The target is a type II RES/Xre toxin-antitoxin system antitoxin from Acidobacteriaceae.

Target sequence: MSSATTASTAHASENFAYDWKAVEKGIPLSALEKFSAYSDISMKELLEVVIPPRTLKHRRERKEPLSLDESDRLARVARIYELAVRVYGDRDDGREWLTGPKKRFEGRTALSMLRSESGQRVVEEFLYQIDEGVFA

Starting nanobody, numbered sequentially: QVQLVESGGGLVQAGGSLRLSCAASGFTSRIVVMAWYRQAPGKEREWVAAIINSRGKIKYADSVKGRFTISRDNAKNTVYLQMNSLKPEDTAVYYCYVIDNDEYWGQGTQVTVSA

Every structure and effect described here is a computational prediction, not a measurement.

## Variant 1: E103F

Q: Would swapping the starting design for its E103F variant improve our binder?

A: No, a setback is predicted, so the starting design stays. In CDR3, E103 forms a salt bridge with target R104 and rests against target F126. Phenylalanine still touches R104 but cannot pair with its charge, which probably explains the cost.

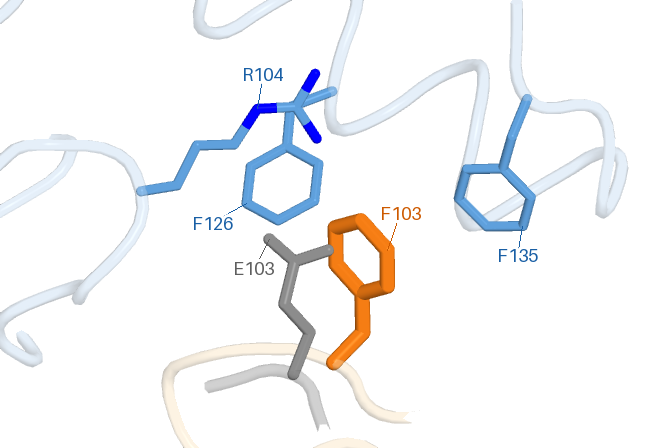
E103F with target R104, F126 and F135, showing the old side chain in gray, the new in orange and target residues in blue. Each close-up shows one of several predicted models, with close polar atoms joined by dashes; the text follows the consensus of the predictions, so the two can differ.

## Variant 2: Y97E and N101H

Q: Is my colleague right to expect poorer binding from Y97E with N101H?

A: Yes, the prediction agrees, and neither CDR3 substitution is kept. Glutamate gives up Y97's contact with target F135. Histidine reaches target E96 and W97 but loses N101's hydrogen bonds to target P101 and K102. Either change could be responsible.

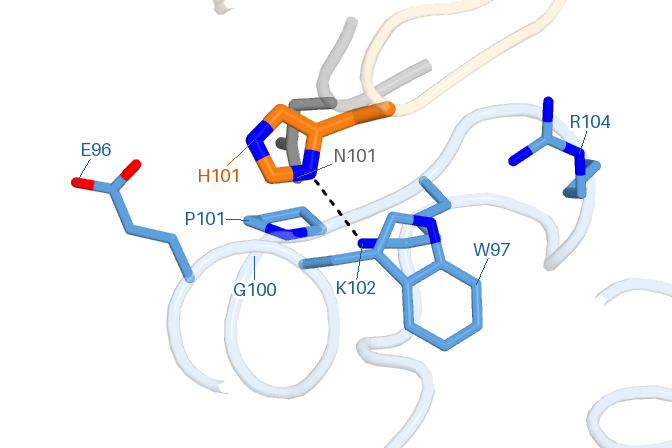
N101H with target E96, W97, G100, P101, K102 and R104.

## Variant 3: Y104L

Q: Would Y104L make a stronger or a weaker candidate?

A: Weaker, by prediction, so tyrosine stays. This CDR3 residue only grazes target K103, and leucine finds no lasting partner. Binder N101 and D102 each lose a contact with target K102, suggesting that tyrosine helps position the loop.

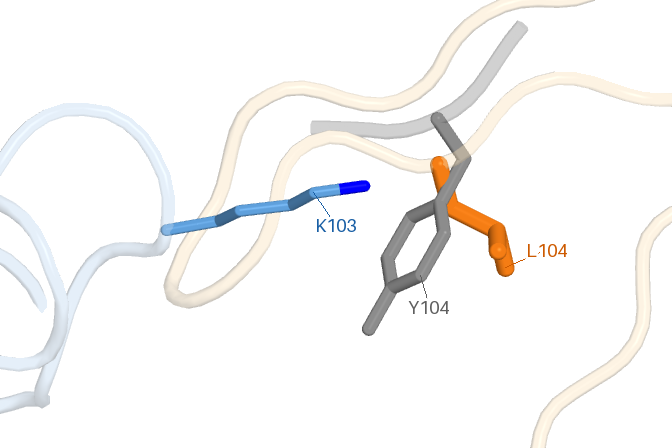
Y104L with target K103.

## Variant 4: D100L and E103Q

Q: Can I order D100L with E103Q without worrying about losing binding?

A: No, predicted binding drops, and the pair is discarded. CDR3 position 100 merely brushes target W97 with either side chain. Glutamine reduces E103's salt bridge with target R104 to a hydrogen bond, a plausible cause that this pair does not isolate.

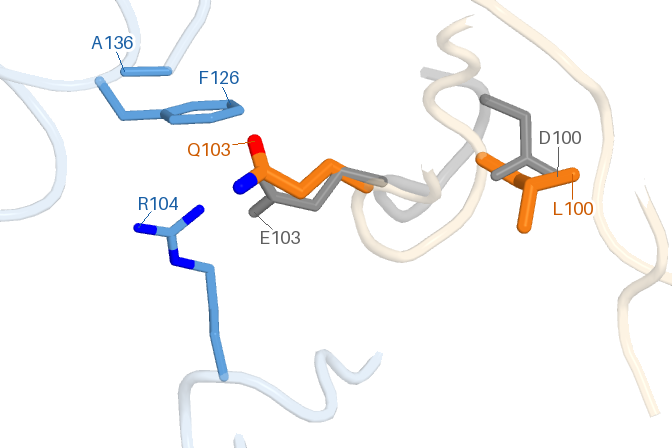
E103Q and D100L with target R104, F126 and A136.

## Variant 5: N101M

Q: What is the predicted binding consequence of N101M?

A: Improvement. This CDR3 position trades its hydrogen bonds to target P101 and K102 for packing against target Y88, D93, E96 and W97. Methionine's flexible, nonpolar chain probably suits the aromatic rings of this helical patch. The binder also shifts, bringing its V33 against target I130 and its W47 against target F135. N101M is carried forward in the best design so far.

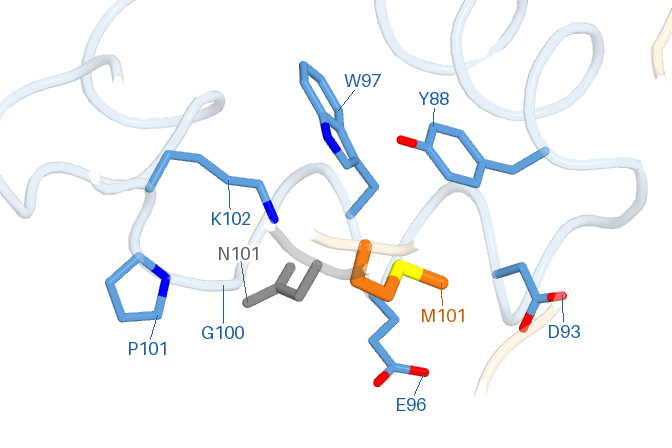
N101M with target Y88, D93, E96, W97, G100, P101 and K102.

## Variant 6: S29L and D102Y

Q: Would adding S29L and D102Y improve the best design so far?

A: No, it is a computed setback, and both are dropped. In CDR1, leucine loses S29's faint touch on target E96. In CDR3, D102 skims target P101 and K102, while tyrosine skims only P101. Such marginal contacts do little to explain the decline.

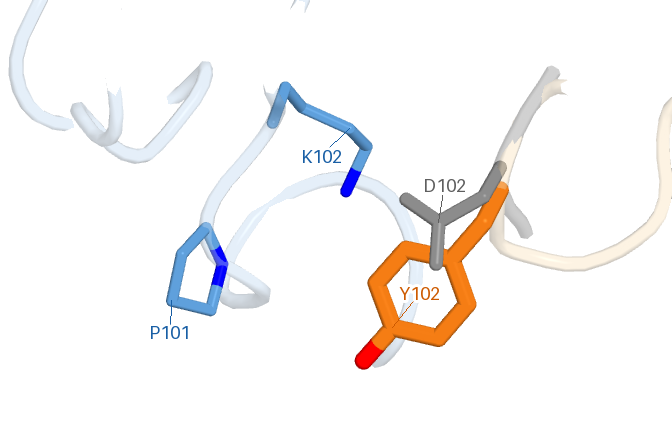
D102Y with target P101 and K102.

## Variant 7: S54T and D100N

Q: My colleague expects S54T with D100N to bind more poorly than the best design so far. Do you agree?

A: No, predicted binding is stronger, and both are carried forward. In CDR2, S54 lies against target V87, whereas threonine hydrogen-bonds to that residue's backbone. CDR3 position 100 keeps its backbone hydrogen bond to target Y88 but sheds a negative charge, which may help near an acidic surface. The credit cannot be divided between them.

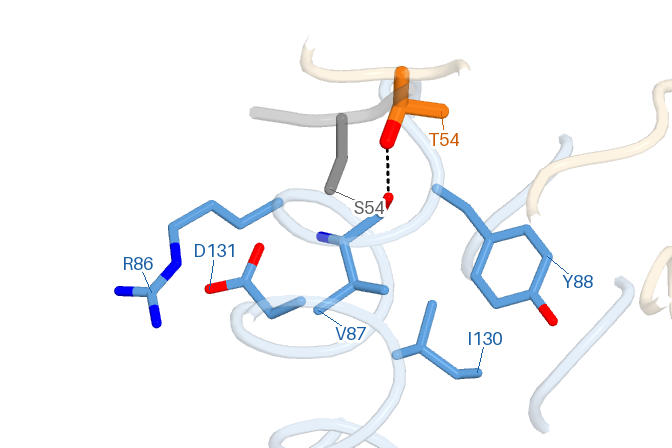
S54T with target R86, V87, Y88, I130 and D131.

## Variant 8: Y97I

Q: Is the Y97I variant a stronger or a weaker candidate?

A: Much weaker, the prediction says, so Y97 remains. This CDR3 tyrosine lightly touches target R104, F126 and F135. Isoleucine packs against F135, but binder W47 loses that same partner and binder M101 loses its backbone hydrogen bond to target K102. The flat ring may support its neighbors in a way that a branched chain cannot.

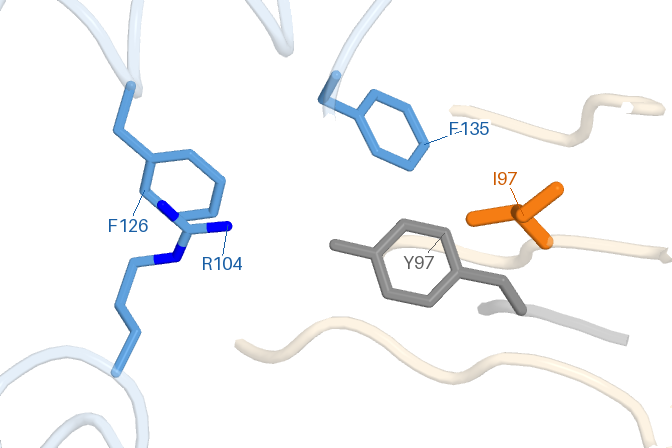
Y97I with target R104, F126 and F135.

## Variant 9: R30D and E103Q

Q: Can I order R30D with E103Q and expect to keep binding?

A: No, modelled binding falls sharply, and neither is adopted. In CDR1, R30 forms salt bridges with target D90 and D93, whereas aspartate puts a like charge beside D93. In CDR3, glutamine again forfeits the salt bridge to target R104. Both probably erode charge complementarity.

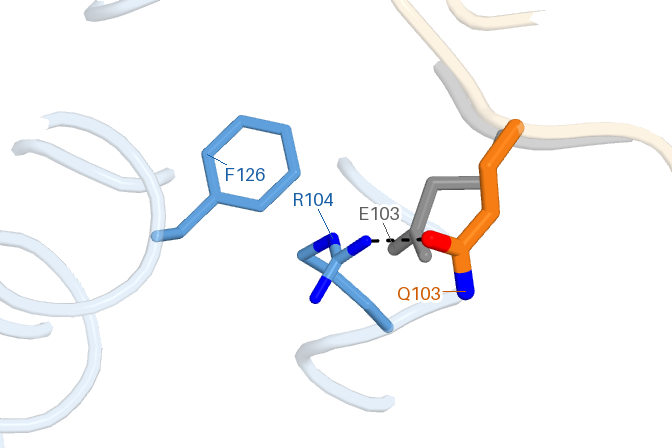
E103Q with target R104 and F126.

## Variant 10: I52N

Q: Which verdict describes the computed effect of I52N on binding?

A: Improvement. In CDR2, isoleucine sits against target G133, while asparagine hydrogen-bonds to the backbone of target I130. A small amide plausibly suits the exposed backbone at this helix end. Binder K59 also gains a salt bridge with target E132 and contact with target V134. I52N joins the best design so far.

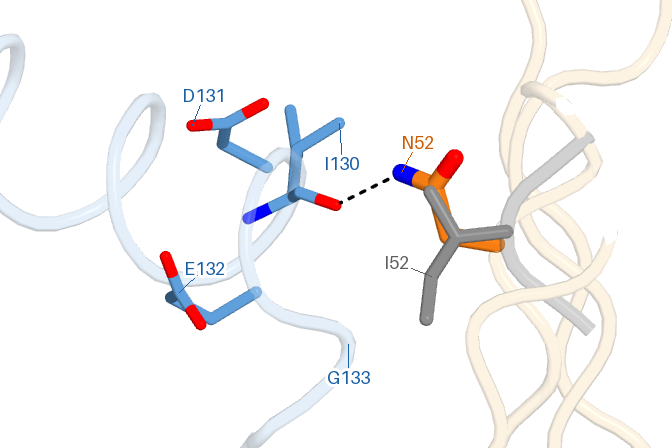
I52N with target I130, D131, E132 and G133.

## Variant 11: M101V

Q: Would swapping the best design so far for its M101V variant help?

A: No, a setback is predicted, and methionine stays in CDR3. Valine retains contact with target E96 and W97 but no longer reaches target Y88 and D93. Histidine likewise reaches only E96 and W97, so length and flexibility appear to matter alongside nonpolar character.

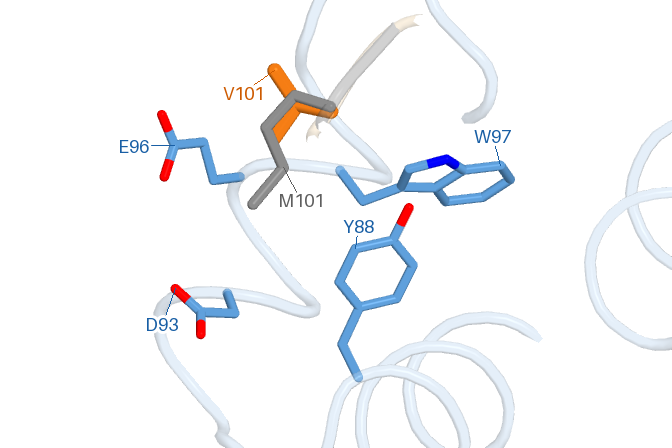
M101V with target Y88, D93, E96 and W97.

## Variant 12: V33P

Q: Should we expect V33P to weaken binding, as my colleague thinks?

A: Yes, the predicted loss is large, so valine is retained. In CDR1, V33 contacts target I130 and F135, while proline keeps only I130. The binder shifts, and its R30 and N52 lose hydrogen bonds to the target backbone. Proline's rigid ring and missing amide hydrogen may distort the binder locally.

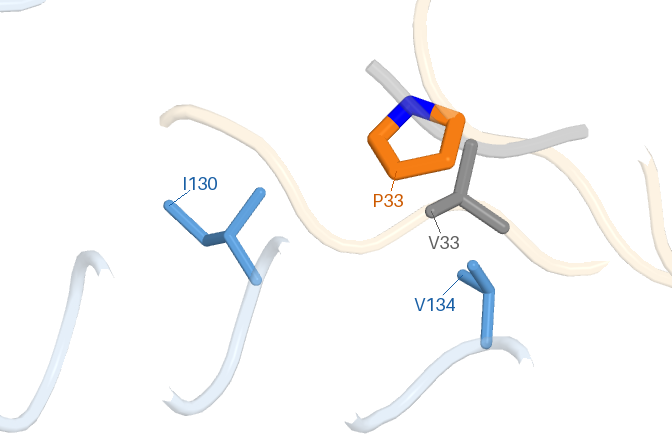
V33P with target I130 and V134, the old binder overlaid on the new pose.

## Variant 13: I99S and Y104W

Q: Would I99S with Y104W give a stronger or a weaker candidate?

A: Far weaker in the prediction, and both CDR3 substitutions are set aside. I99 nestles among target F126, I130 and F135, a hydrophobic patch that small, polar serine hardly reaches. Tryptophan also loosens Y104's contact with target K103. Lost hydrophobic packing is a likely cause, though neither substitution is tested alone.

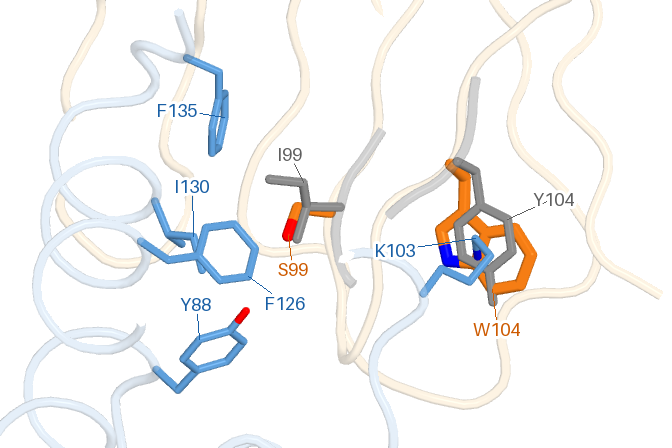
I99S and Y104W with target Y88, K103, F126, I130 and F135.

## Variant 14: V33Y and E103W

Q: Can I order V33Y with E103W without risking binding?

A: No, computed binding drops steeply, so neither is kept. In CDR1, tyrosine holds on to target I130 but loses target F135, as proline does. In CDR3, tryptophan lies against target K103 and R104 without glutamate's salt bridge. Extra bulk seems a poor replacement at one or both sites.

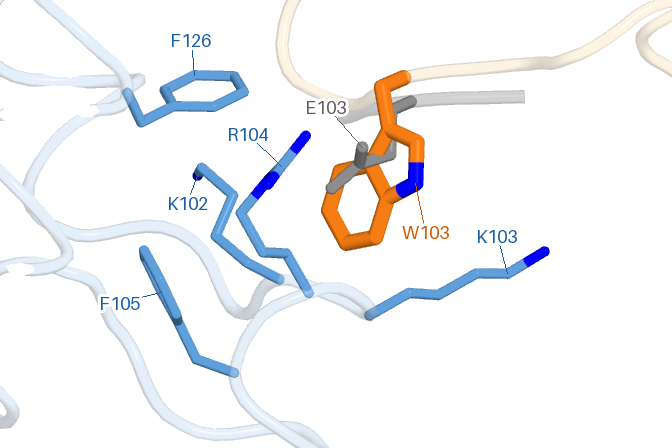
E103W with target K102, K103, R104, F105 and F126.

## Variant 15: V32M and K57L

Q: What binding change is predicted for V32M with K57L?

A: None. In CDR1, methionine extends V32's contact with target Y88 to target V87 and I130. In CDR2, leucine surrenders K57's salt bridge with target E132 and its hydrogen bond to the backbone of target D131. Gain and loss may roughly cancel, and the best design so far is unchanged.

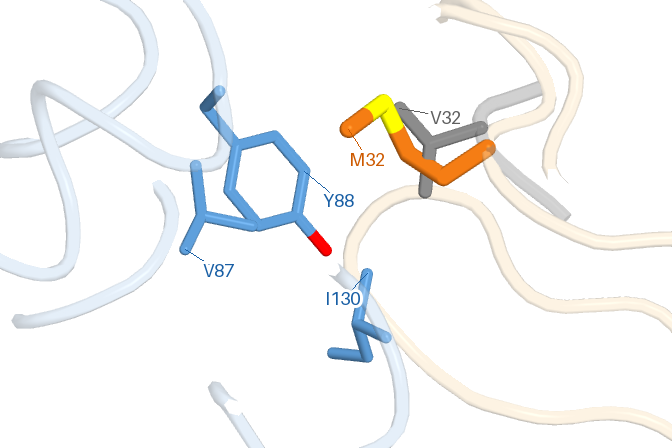
V32M with target V87, Y88 and I130.

## Variant 16: A50G and D102T

Q: Would adopting A50G with D102T improve our binder?

A: No, the modelled result is a setback, and both are left out. In CDR2, glycine removes the methyl group with which A50 meets target G133 and F135. In CDR3, threonine loses D102's contacts with target K102 and K103, including a hydrogen bond to the K103 backbone. Either loss could matter.

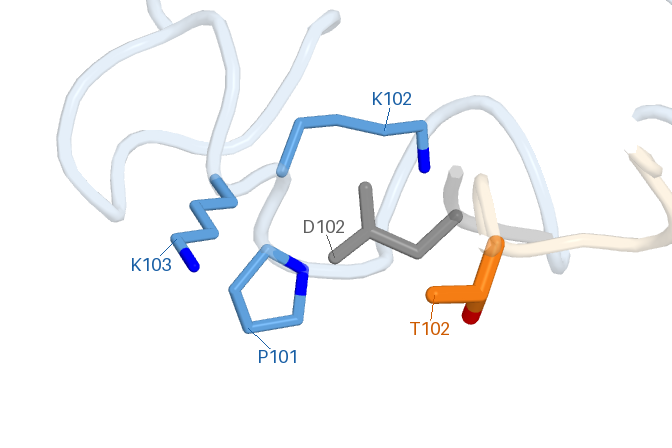
D102T with target P101, K102 and K103.

## What this target wants from a binder

The overall best design carries I52N, S54T, D100N and N101M. Its interface is confidently modelled, and its predicted binding is far better than the starting design's.

Final sequence: QVQLVESGGGLVQAGGSLRLSCAASGFTSRIVVMAWYRQAPGKEREWVAAINNTRGKIKYADSVKGRFTISRDNAKNTVYLQMNSLKPEDTAVYYCYVINMDEYWGQGTQVTVSA

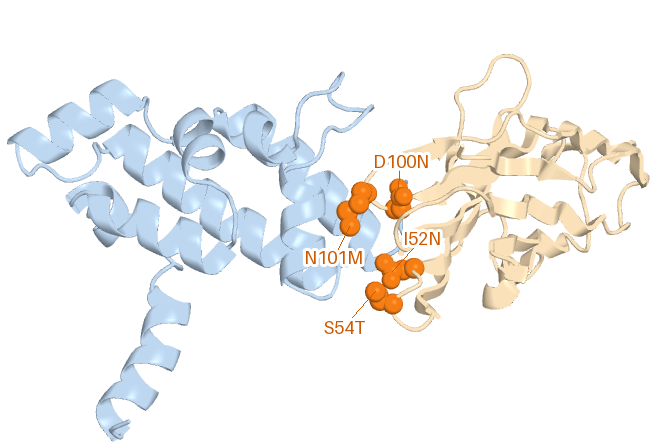
The whole final complex, with the target pale blue, the binder pale orange and side chains that differ from the start as orange spheres.

The predictions favor a nonpolar center. Binder V33 and I99 cover target I130 and F135, while small A50 and aromatic Y37, W47 and Y97 of the binder surround F135. At binder position 101, they favor a long, flexible side chain spanning target Y88 and W97.

Around that center, they favor matched charges: binder R30 with target D93, binder E103 with target R104, and binder K57 and K59 with target E132. Binder N52 and D102 supply hydrogen bonds to the target backbone, and T54 and N100 are supported only as a pair.

The predictions argue against proline at binder position 33, valine at 101, and replacing the tyrosines at 97 or 104 with branched aliphatic chains. Every variant lacking E103 fares worse. An acid at binder position 30 and serine at 99 also look unfavorable, although that evidence comes from paired substitutions.